# Reading an antibody interface on Urm1, substitution by substitution

The target is ubiquitin-related modifier 1 (Urm1) from Schizosaccharomyces: MAIKVELLGGLDLLFNKQKALSLSLSNLGSTKLGSLIDYMAQIIEKPSQKDLFILNGTVRPGIIVLVNDQDWELLEKEEYNLEEGDEVVFVSTLHGG

The starting binder is an antibody Fv, with heavy-chain and light-chain variable domains: VH: QVQLVQSGAEVKKPGASVKVSCKASGYTFTDYDMHWVRQAPGQGLEWVGWIVPKIGLTFYAQKFRGRVTMTRDTSISTAYMELSRLRSDDTAVYYCARQVYDYDDGDVDGGPWGRGTLVTVSS VL: QAVLTQPPSVSGAPGQRVTISCTGSSSNIGEGSYVHWYQQLPGTAPKLLIYENNKRPSGVPDRFSGSKSGTSASLAITGLQAEDEADYYCQSTNLYKHTAVFGGGTQLTVL

Folding the sequences together gives this model.
Amino acid sequence: MAIKVELLGGLDLLFNKQKALSLSLSNLGSTKLGSLIDYMAQIIEKPSQKDLFILNGTVRPGIIVLVNDQDWELLEKEEYNLEEGDEVVFVSTLHGG
Amino acid sequence: QVQLVQSGAEVKKPGASVKVSCKASGYTFTDYDMHWVRQAPGQGLEWVGWIVPKIGLTFYAQKFRGRVTMTRDTSISTAYMELSRLRSDDTAVYYCARQVYDYDDGDVDGGPWGRGTLVTVSS
Amino acid sequence: QAVLTQPPSVSGAPGQRVTISCTGSSSNIGEGSYVHWYQQLPGTAPKLLIYENNKRPSGVPDRFSGSKSGTSASLAITGLQAEDEADYYCQSTNLYKHTAVFGGGTQLTVL
């Protein structure tokens, strides 16, 4: 069915100001989280901005990835197999404070 | 007119806890992360931690883990920092500081800082 | 502890160039980090001068510039002015652990 994606820390600006996306598993090349990330990079509103999300073949450093409130580092990162109803959160933390 | 308004000065005894508040106005509170930084009298800046207000995610400097808790109440646009088991060397001005924002618009203002909250810990 | 080392003080004459170093290790300035710089005028809260190694916020003059190489970072100030007399702090953010650390600070005196 669908994967709910939330975009925080200004990442919504890359996706036409959408703070949340609902993405179908059937639109992905596999059930891997890496496939979701690759698909998201393809739909970024301005192609010149893809490196603000993906850099060197993975999520840009400084972006936090959570799956169902768990850090993806605990879940095999790009190799995690998405399940229907999973909630994925991306948080950009690149700016000073 | 973005503002961060912090709670007033506190005097505490060693072993007590303090909870400092930071009320945001002039922007959407849940769109920006909030950092906490302290400065002991005559000393440099020390990073304490930060919170993502929308989801409550927190990260703390190792020095404060186990003693600091950062929370927020999104209904009143307020962030909190609580420091427990206070010691005399926790005496400092505690600042909240909003994350700056740098996507696509090209204009980045230095994010606002609160004016600070003096916490004095004395026996 | 992982500490960013800055000179305690630097000085320069008006119109001159000064640099402030920020020295760390691979765990706090090298790969996987960004460096930010803050100015603190006496009696005030800090102000962001440089973010993400070398970017300037709106309102910061281009005579302030930042760089990062290896495990070190540098803030350069050209055309030094009396109003630049302040304390300057580097900060490193760890892009994977999502934590930050400040350097010890540098007092700039304009002679």
């Amino acid at each position: 069915m669908a994967i709910k994606v939330e975009l925080l820390g200004g990442l919504d600006l890359l996706f036409n100001k959408q703070k949340a996306l609902s993405l179908s598993l059937s639109n992905l090349g596999s059930t891997k989280l890496g496939s979701l990330i690759d698909y998201m990079a393809q739909i970024i509103e301005k192609p010149s901005q893809k490196d603000l999300f993906i850099l060197n073949g993975t999520v840009r450093p400084g972006i936090i990835v959570l799956v169902n409130d768990q850090d993806w580092e605990l879940l095999e990162k790009e190799e995690y197999n998405l399940e229907e109803g999973d909630e994925v959160v991306f948080v950009s933390t690149l700016h000073g404070g | 007119q973005v503002q961060l308004v912090q709670s007033g000065a506190e005097v505490k005894k060693p072993g007590a806890s303090v909870k400092v508040s930071c009320k945001a106005s002039g922007y959407t509170f849940t769109d920006y992360d909030m950092h906490w930084v302290r400065q002991a009298p005559g000393q440099g800046l020390e990073w304490v931690g930060w919170i993502v207000p929308k989801i409550g995610l927190t990260f703390y400097a190792q020095k404060f883990r186990g003693r600091v808790t950062m929370t927020r109440d999104t209904s009143i646009s307020t962030a909190y920092m609580e420091l427990s088991r206070l010691r005399s060397d926790d005496t400092a001005v505690y600042y909240c500081a909003r994350q700056v924002y740098d996507y696509d618009d090209g204009d980045v203002d230095g994010g606002p800082w609160g004016r600070g909250t003096l916490v004095t810990v004395s026996s | 502890q992982a500490v960013l080392t800055q000179p305690p003080s630097v000085s320069g004459a008006p119109g001159q160039r000064v640099t402030i170093s920020c020295t760390g290790s691979s765990s706090n300035i090298g790969e996987g980090s960004y460096v930010h710089w803050y100015q603190q005028l006496p009696g005030t809260a800090p102000k962001l001068l440089i973010y993400e190694n070398n970017k300037r916020p709106s309102g910061v003059p281009d005579r302030f510039s930042g760089s990062k190489s290896g495990t070190s970072a540098s803030l350069a100030i050209t055309g030094l002015q009396a109003e630049d007399e302040a304390d300057y702090y580097c900060q490193s953010t760890n892009l994977y652990k999502h934590t930050a650390v400040f350097g010890g600070g540098t007092q700039l005196t304009v002679l």

The site takes in hydrophobic strand residues of the target (L8, I64, V91), a helical patch around L13, loops at G9–G10 and R60–G62, and the tail from T93 to G97. Charged target residues such as K19 and K46 also take part. Numbering is sequential along each chain and follows no antibody scheme.

All structures and outcomes here are computed predictions, not laboratory measurements. Each step is compared with the template, meaning the best design so far.

## Step 1: Light-chain H98R

Q: Does light-chain H98R bind more tightly or more loosely than the template?

A: Far more loosely, by prediction, so the template stays. The histidine, in CDR-L3, rests against target I64. With arginine, the complex cannot be modelled reliably, leaving no new contacts to interpret. A long, charged side chain may fit poorly beside this hydrophobic strand.

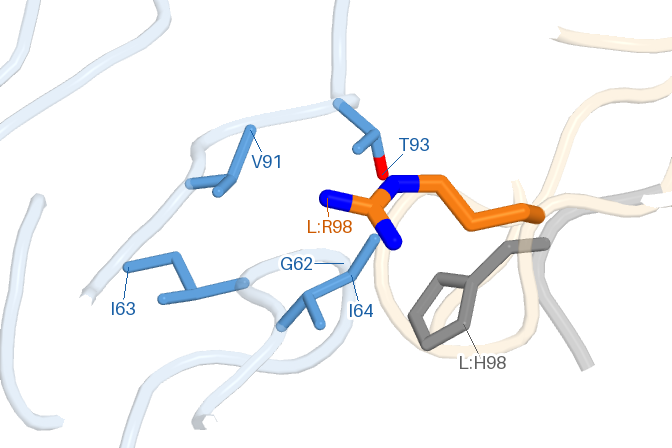
Light-chain H98R is laid onto the template's pose near target G62, I64 and T93, with the old side chain gray, the new one orange and target residues blue. Here and below, any dashes link polar atoms that lie close in one sampled model; some don't hold up in repeat predictions, and the text doesn't count them.

## Step 2: Heavy-chain K54F

Q: Would heavy-chain K54F disrupt binding?

A: No, predicted binding looks undisturbed, and the template is kept. Both side chains lean on target L8 from CDR-H2, suggesting that lysine's hydrocarbon stem already supplies what a ring could. New hydrogen bonds to the target's tail elsewhere bring no clear benefit.

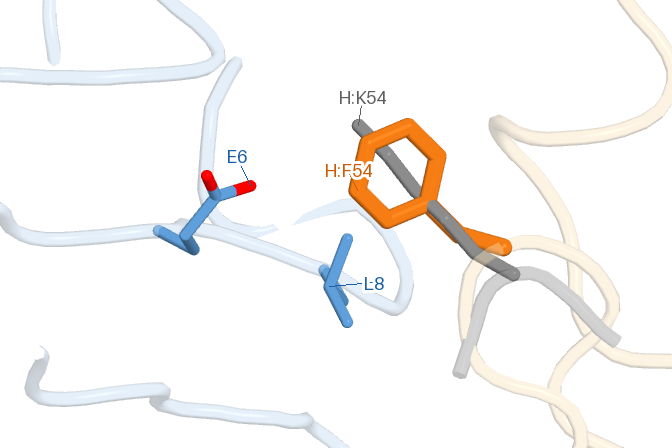
Heavy-chain K54F is shown beside target E6 and L8.

## Step 3: Heavy-chain Q99E / light-chain L95I

Q: What is the expected outcome of heavy-chain Q99E / light-chain L95I?

A: Binding is likely comparable to the template's, and neither substitution is kept. In CDR-H3, glutamine only grazes the target's tail, whereas glutamate lies against target G96. In CDR-L3, leucine touches target P61 and G62 and shares a backbone hydrogen bond with G62, while isoleucine meets target L94 instead.

Heavy-chain K54 gains a salt bridge to target E6, and light-chain Y34 loses its hydrogen bond to target R60. The gains and losses may cancel.

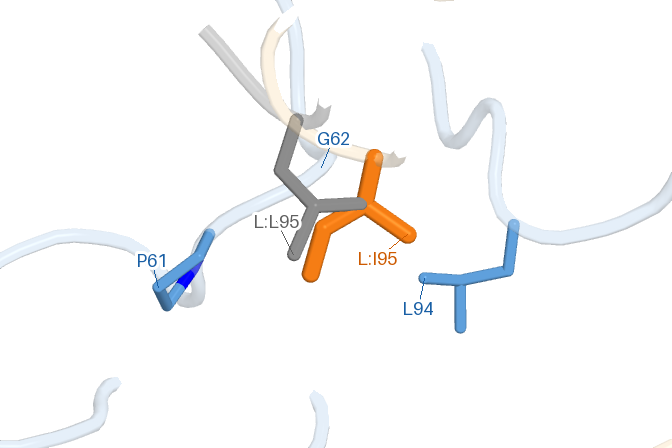
Light-chain L95I is shown with target P61, G62 and L94.

## Step 4: Light-chain L95E/H98Y

Q: Is it true that light-chain L95E/H98Y would leave binding unaffected?

A: No, binding is predicted to drop, so the pair is set aside. Glutamate forms a salt bridge with target R60 and touches P61 and L94, but lacks leucine's backbone bond to G62. Tyrosine keeps histidine's contact with target I64 and adds G62 and T93, while heavy-chain W50 loses touch with I64. The missing backbone bond or the larger ring could be responsible, but this step cannot separate them.

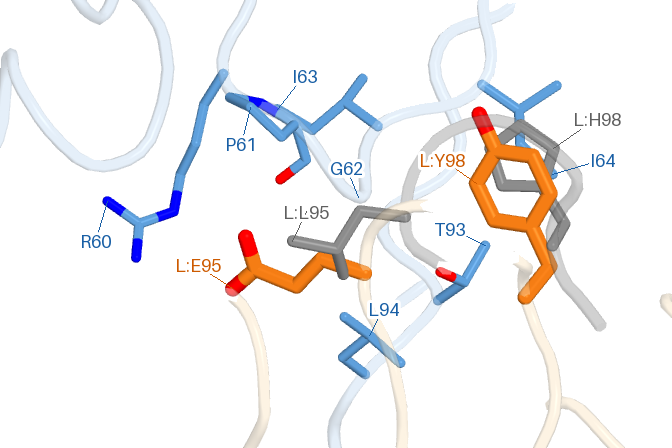
Light-chain L95E/H98Y is shown along target R60–I64, T93 and L94.

## Step 5: Heavy-chain Y103K/D104E

Q: What is the verdict on heavy-chain Y103K/D104E?

A: Neutral: computed binding is flat and the template stands. The CDR-H3 tyrosine nestles among target G10, L11, L13, L14 and L52 and hydrogen-bonds to S92, whereas lysine merely brushes L13. Next door, aspartate's salt bridge to target K46 and hydrogen bond to Q49 give way to a glutamate salt bridge with target K17. The contacts do not explain why losing so much packing costs so little.

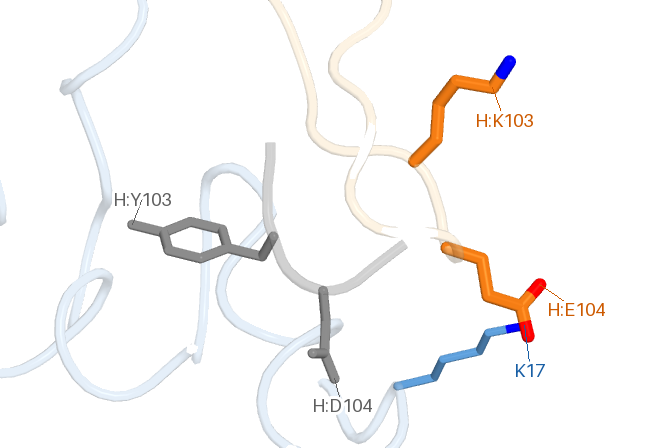
Heavy-chain Y103K/D104E is shown near target K17, with the old binder laid onto the new pose.

## Step 6: Heavy-chain V100N

Q: Does heavy-chain V100N make this a weaker binder?

A: No, modelled binding is about the same, and valine stays. Both residues sit against target H95 from CDR-H3, and asparagine adds a backbone hydrogen bond to it. An interface hydrogen bond generally replaces one to water, which may be why this one earns little.

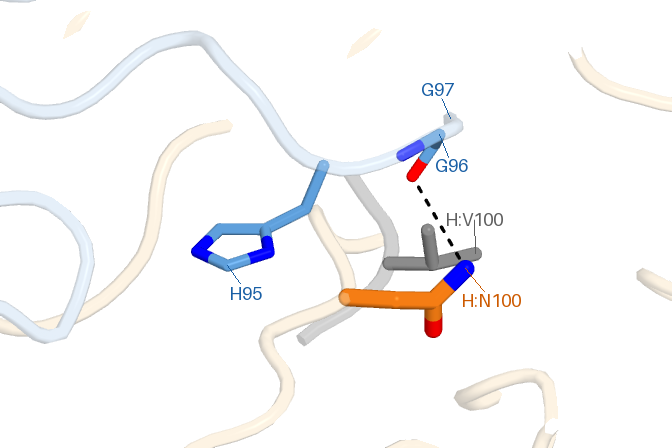
Heavy-chain V100N is shown beside target H95, G96 and G97.

## Step 7: Heavy-chain Y103T

Q: Does heavy-chain Y103T tighten or loosen binding?

A: Neither: it is predicted to bind about as well, and is not carried forward. Of tyrosine's broad footprint, threonine retains only target L13. Together with step 5, this suggests that the ring is dispensable in this template, although in both variants heavy-chain K54 gains a possibly compensating salt bridge to target E6.

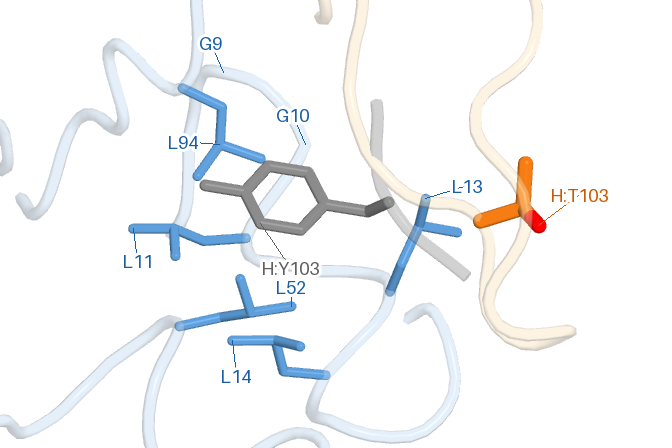
Heavy-chain Y103T is shown among target G10, L11, L13, L14 and L52.

## Step 8: Heavy-chain F59Y

Q: Would heavy-chain F59Y disturb binding?

A: No, computed binding holds steady, as does the template. Either ring covers target I64 from CDR-H2, and the added hydroxyl finds no hydrogen-bond partner on the target.

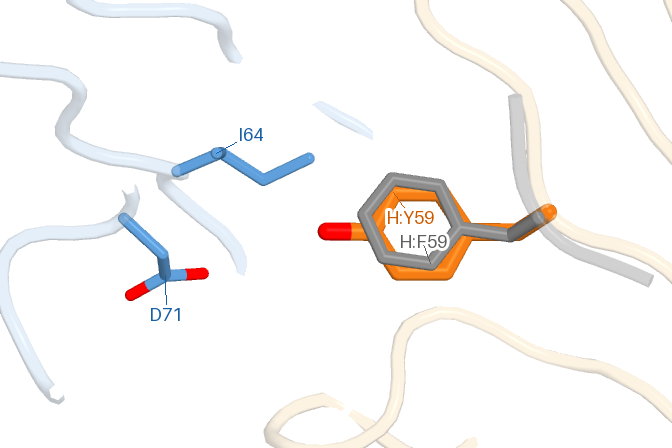
Heavy-chain F59Y is shown with target I64 and D71.

## Step 9: Light-chain H98L

Q: What should we expect from light-chain H98L?

A: Binding is predicted to be greatly impaired, so histidine stays against target I64. The leucine variant yields no trustworthy bound arrangement. Since leucine is neutral, charge alone cannot explain both this loss and the one in step 1. Histidine's compact, polar ring may be the better fit, a reading also consistent with the tyrosine in step 4.

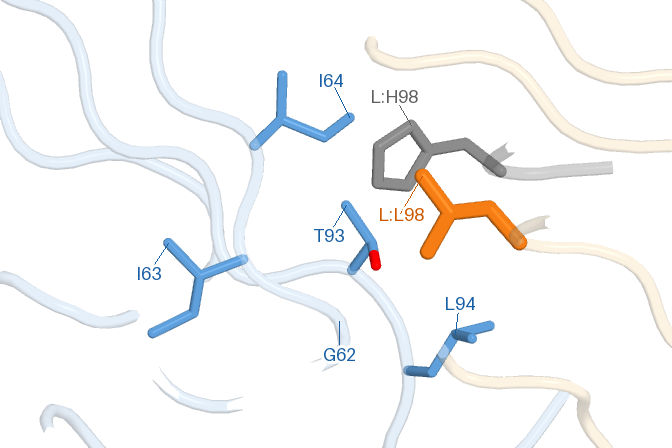
Light-chain H98L is shown near target G62, I64 and T93.

## Step 10: Light-chain E52G

Q: Would light-chain E52G leave binding unaffected?

A: Yes, essentially unaffected in the prediction, and the template is unchanged. The CDR-L2 glutamate touches target L94 and hydrogen-bonds to H95, while glycine makes no lasting contact. Light-chain K55 also ceases to sit near the similarly charged target R60, which may offset the loss.

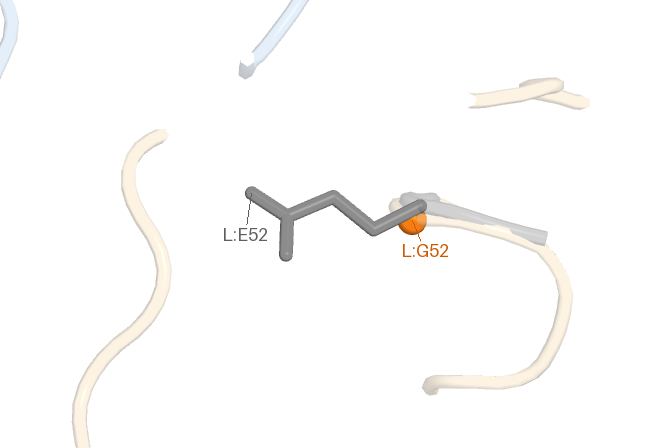
Light-chain E52G is shown with the old binder laid onto the new pose and no target residue close enough to draw.

## Step 11: Heavy-chain D104Y

Q: What verdict does heavy-chain D104Y earn?

A: Favorable: predicted binding goes up, and this variant becomes the template. Aspartate's salt bridge to target K46 and hydrogen bond to Q49 are exchanged for a ring lying on target L13 and L14. Covering leucines plausibly pays more than polar pairings that compete with water, and keeping an acid here in step 5 brings no gain. Light-chain K55 also no longer sits close to target R60, which may help.

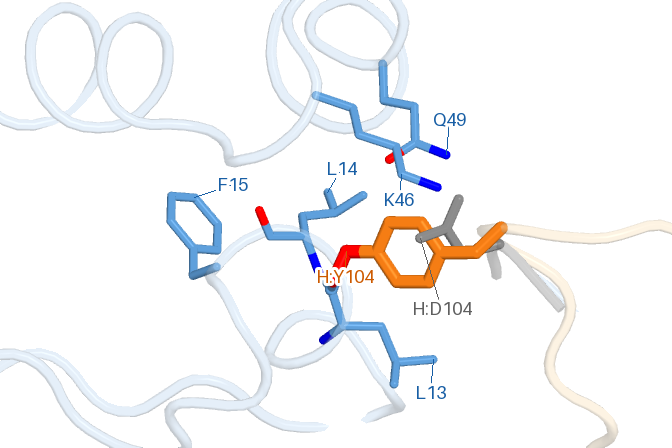
Heavy-chain D104Y is shown with target L13, L14, K46 and Q49.

## Step 12: Heavy-chain D31N

Q: Does heavy-chain D31N weaken the binder?

A: Yes, modelled binding is weaker, so aspartate stays. In CDR-H1 it forms a salt bridge with target K19. Asparagine still touches K19 and makes backbone hydrogen bonds with target G9 and G10, but has no charge to offer. The similar shapes point to charge as the useful feature, though heavy-chain Y104 also loses its hold on target L13 and L14.

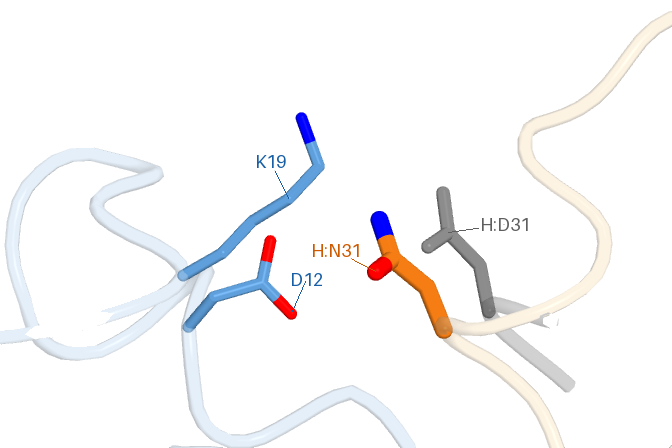
Heavy-chain D31N is shown near target D12 and K19.

## Step 13: Heavy-chain D33I

Q: Does heavy-chain D33I bind more tightly or more loosely than the template?

A: More tightly, by prediction, and it joins heavy-chain D104Y in the template. This CDR-H1 aspartate scarcely reaches target S92, whereas isoleucine settles against target V91 and T93. Replacing an unpaired charge beside a hydrophobic strand probably helps. Elsewhere, heavy-chain D31 and H35 gain hydrogen bonds to the target's backbone, while heavy-chain W50 and I55 lose some packing.

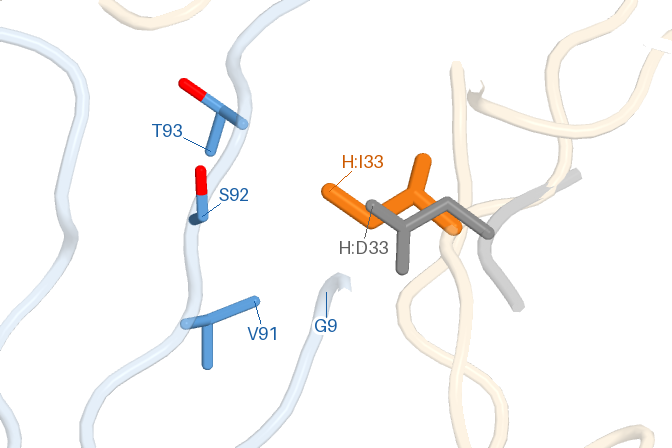
Heavy-chain D33I is shown with target G9, V91, S92 and T93.

## Step 14: Heavy-chain L57K

Q: Would heavy-chain L57K disrupt binding?

A: Yes, predicted binding suffers, and leucine is retained. From CDR-H2, leucine presses on target I64, while lysine meets target L66 instead. That puts a charge beside hydrophobic surface without a salt bridge, a plausible cost. Heavy-chain H35 also loses its hydrogen bond to the backbone of target G97.

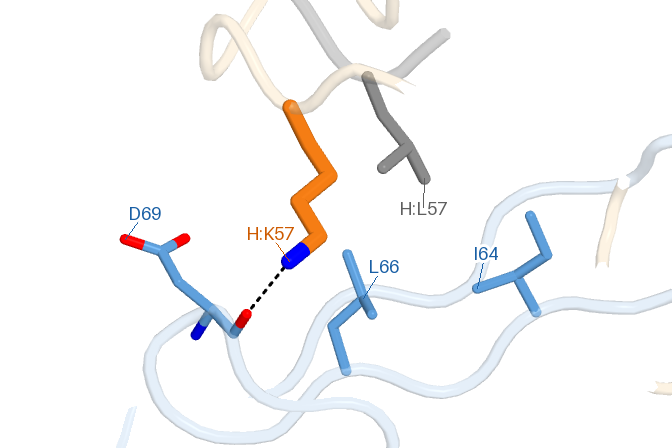
Heavy-chain L57K is shown near target I64, L66 and D69.

## Step 15: Heavy-chain Q99E / light-chain N94D

Q: What is the expected outcome of heavy-chain Q99E / light-chain N94D?

A: Binding is predicted to improve greatly, and both substitutions enter the template. By now the glutamine touches target G9 and hydrogen-bonds to the backbone of S92 and L94. Glutamate instead lies against target G96 and G97, at the tip of the tail. Light-chain position 94, in CDR-L3, has no persistent target contact before or after.

The binding pose also moves. Heavy-chain W50 regains target I64, heavy-chain I55 regains target L8, and heavy-chain I33 leaves target V91 and T93 for G9. This reseating may underlie the gain, but neither substitution can take sole credit: N94D is not tested alone, and Q99E belongs to a neutral pair on the earlier template in step 3.

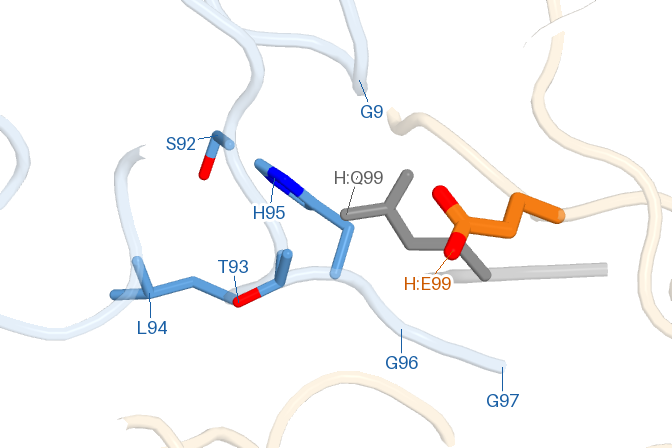
Heavy-chain Q99E is shown with target G9 and S92–G97.

## Step 16: Light-chain E31G

Q: Is it true that light-chain E31G would leave binding unaffected?

A: Yes, computed binding is essentially unchanged, and the template stays. In CDR-L1, glycine gives up glutamate's contact with target P61 but preserves the backbone hydrogen bond to target R60. The side chain appears to contribute little.

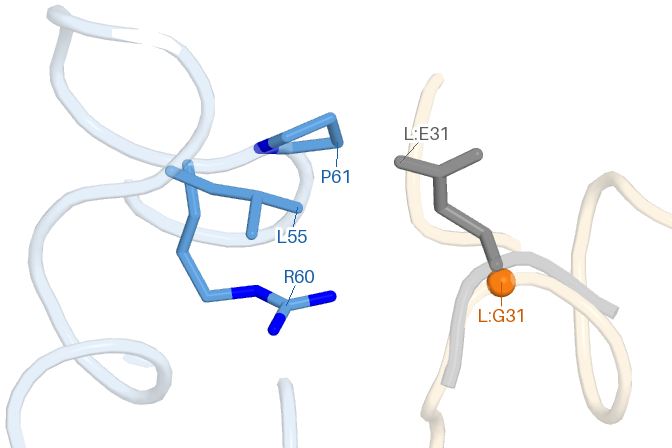
Light-chain E31G is shown near target L55, R60 and P61.

## The final design

The best design carries heavy-chain D33I/Q99E/D104Y and light-chain N94D: VH: QVQLVQSGAEVKKPGASVKVSCKASGYTFTDYIMHWVRQAPGQGLEWVGWIVPKIGLTFYAQKFRGRVTMTRDTSISTAYMELSRLRSDDTAVYYCAREVYDYYDGDVDGGPWGRGTLVTVSS VL: QAVLTQPPSVSGAPGQRVTISCTGSSSNIGEGSYVHWYQQLPGTAPKLLIYENNKRPSGVPDRFSGSKSGTSASLAITGLQAEDEADYYCQSTDLYKHTAVFGGGTQLTVL

It is predicted to bind far better than the start, with a confidently modelled interface.

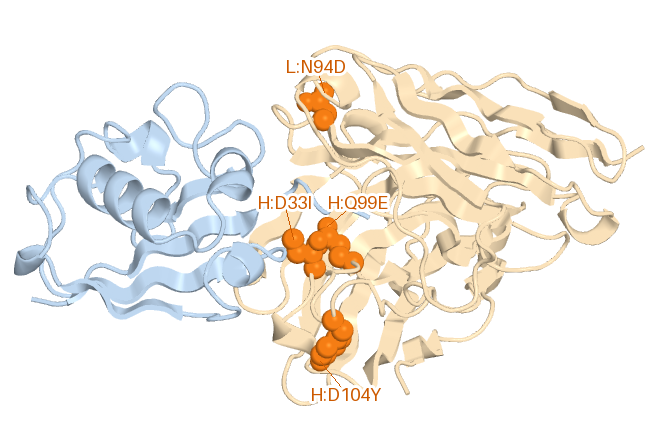
The whole final complex is shown with the target pale blue, the binder pale orange and side chains that differ from the start as orange spheres.

## What this target wants from a binder

The predictions favor hydrophobic cover for the target's strands. Heavy-chain W50, L57 and F59 and light-chain H98 gather around target I64, while heavy-chain K54 and I55 cover target L8. Heavy-chain position 59 accepts phenylalanine or tyrosine, but light-chain position 98 prefers histidine to everything tried.

They favor charge selectively. An acid suits heavy-chain position 31, opposite target K19, whereas isoleucine at heavy-chain 33 and tyrosine at heavy-chain 104 outperform aspartate. That tyrosine is not among the final pose's contacts, so its role there is uncertain.

For the tail and the R60–G62 loop, they favor close packing and backbone hydrogen bonds. Light-chain H36, Q91 and T93 bond to the tail's backbone, and light-chain L95 bonds to target G62. Heavy-chain E99 meets the tail's tip, with its benefit seen only alongside light-chain D94.

They argue against replacing light-chain H98, putting lysine at heavy-chain 57 or neutralizing heavy-chain D31. They also caution against judging a residue by its footprint: in the starting design, well-packed heavy-chain Y103 is replaceable, while modest-looking light-chain H98 is the most sensitive position tested.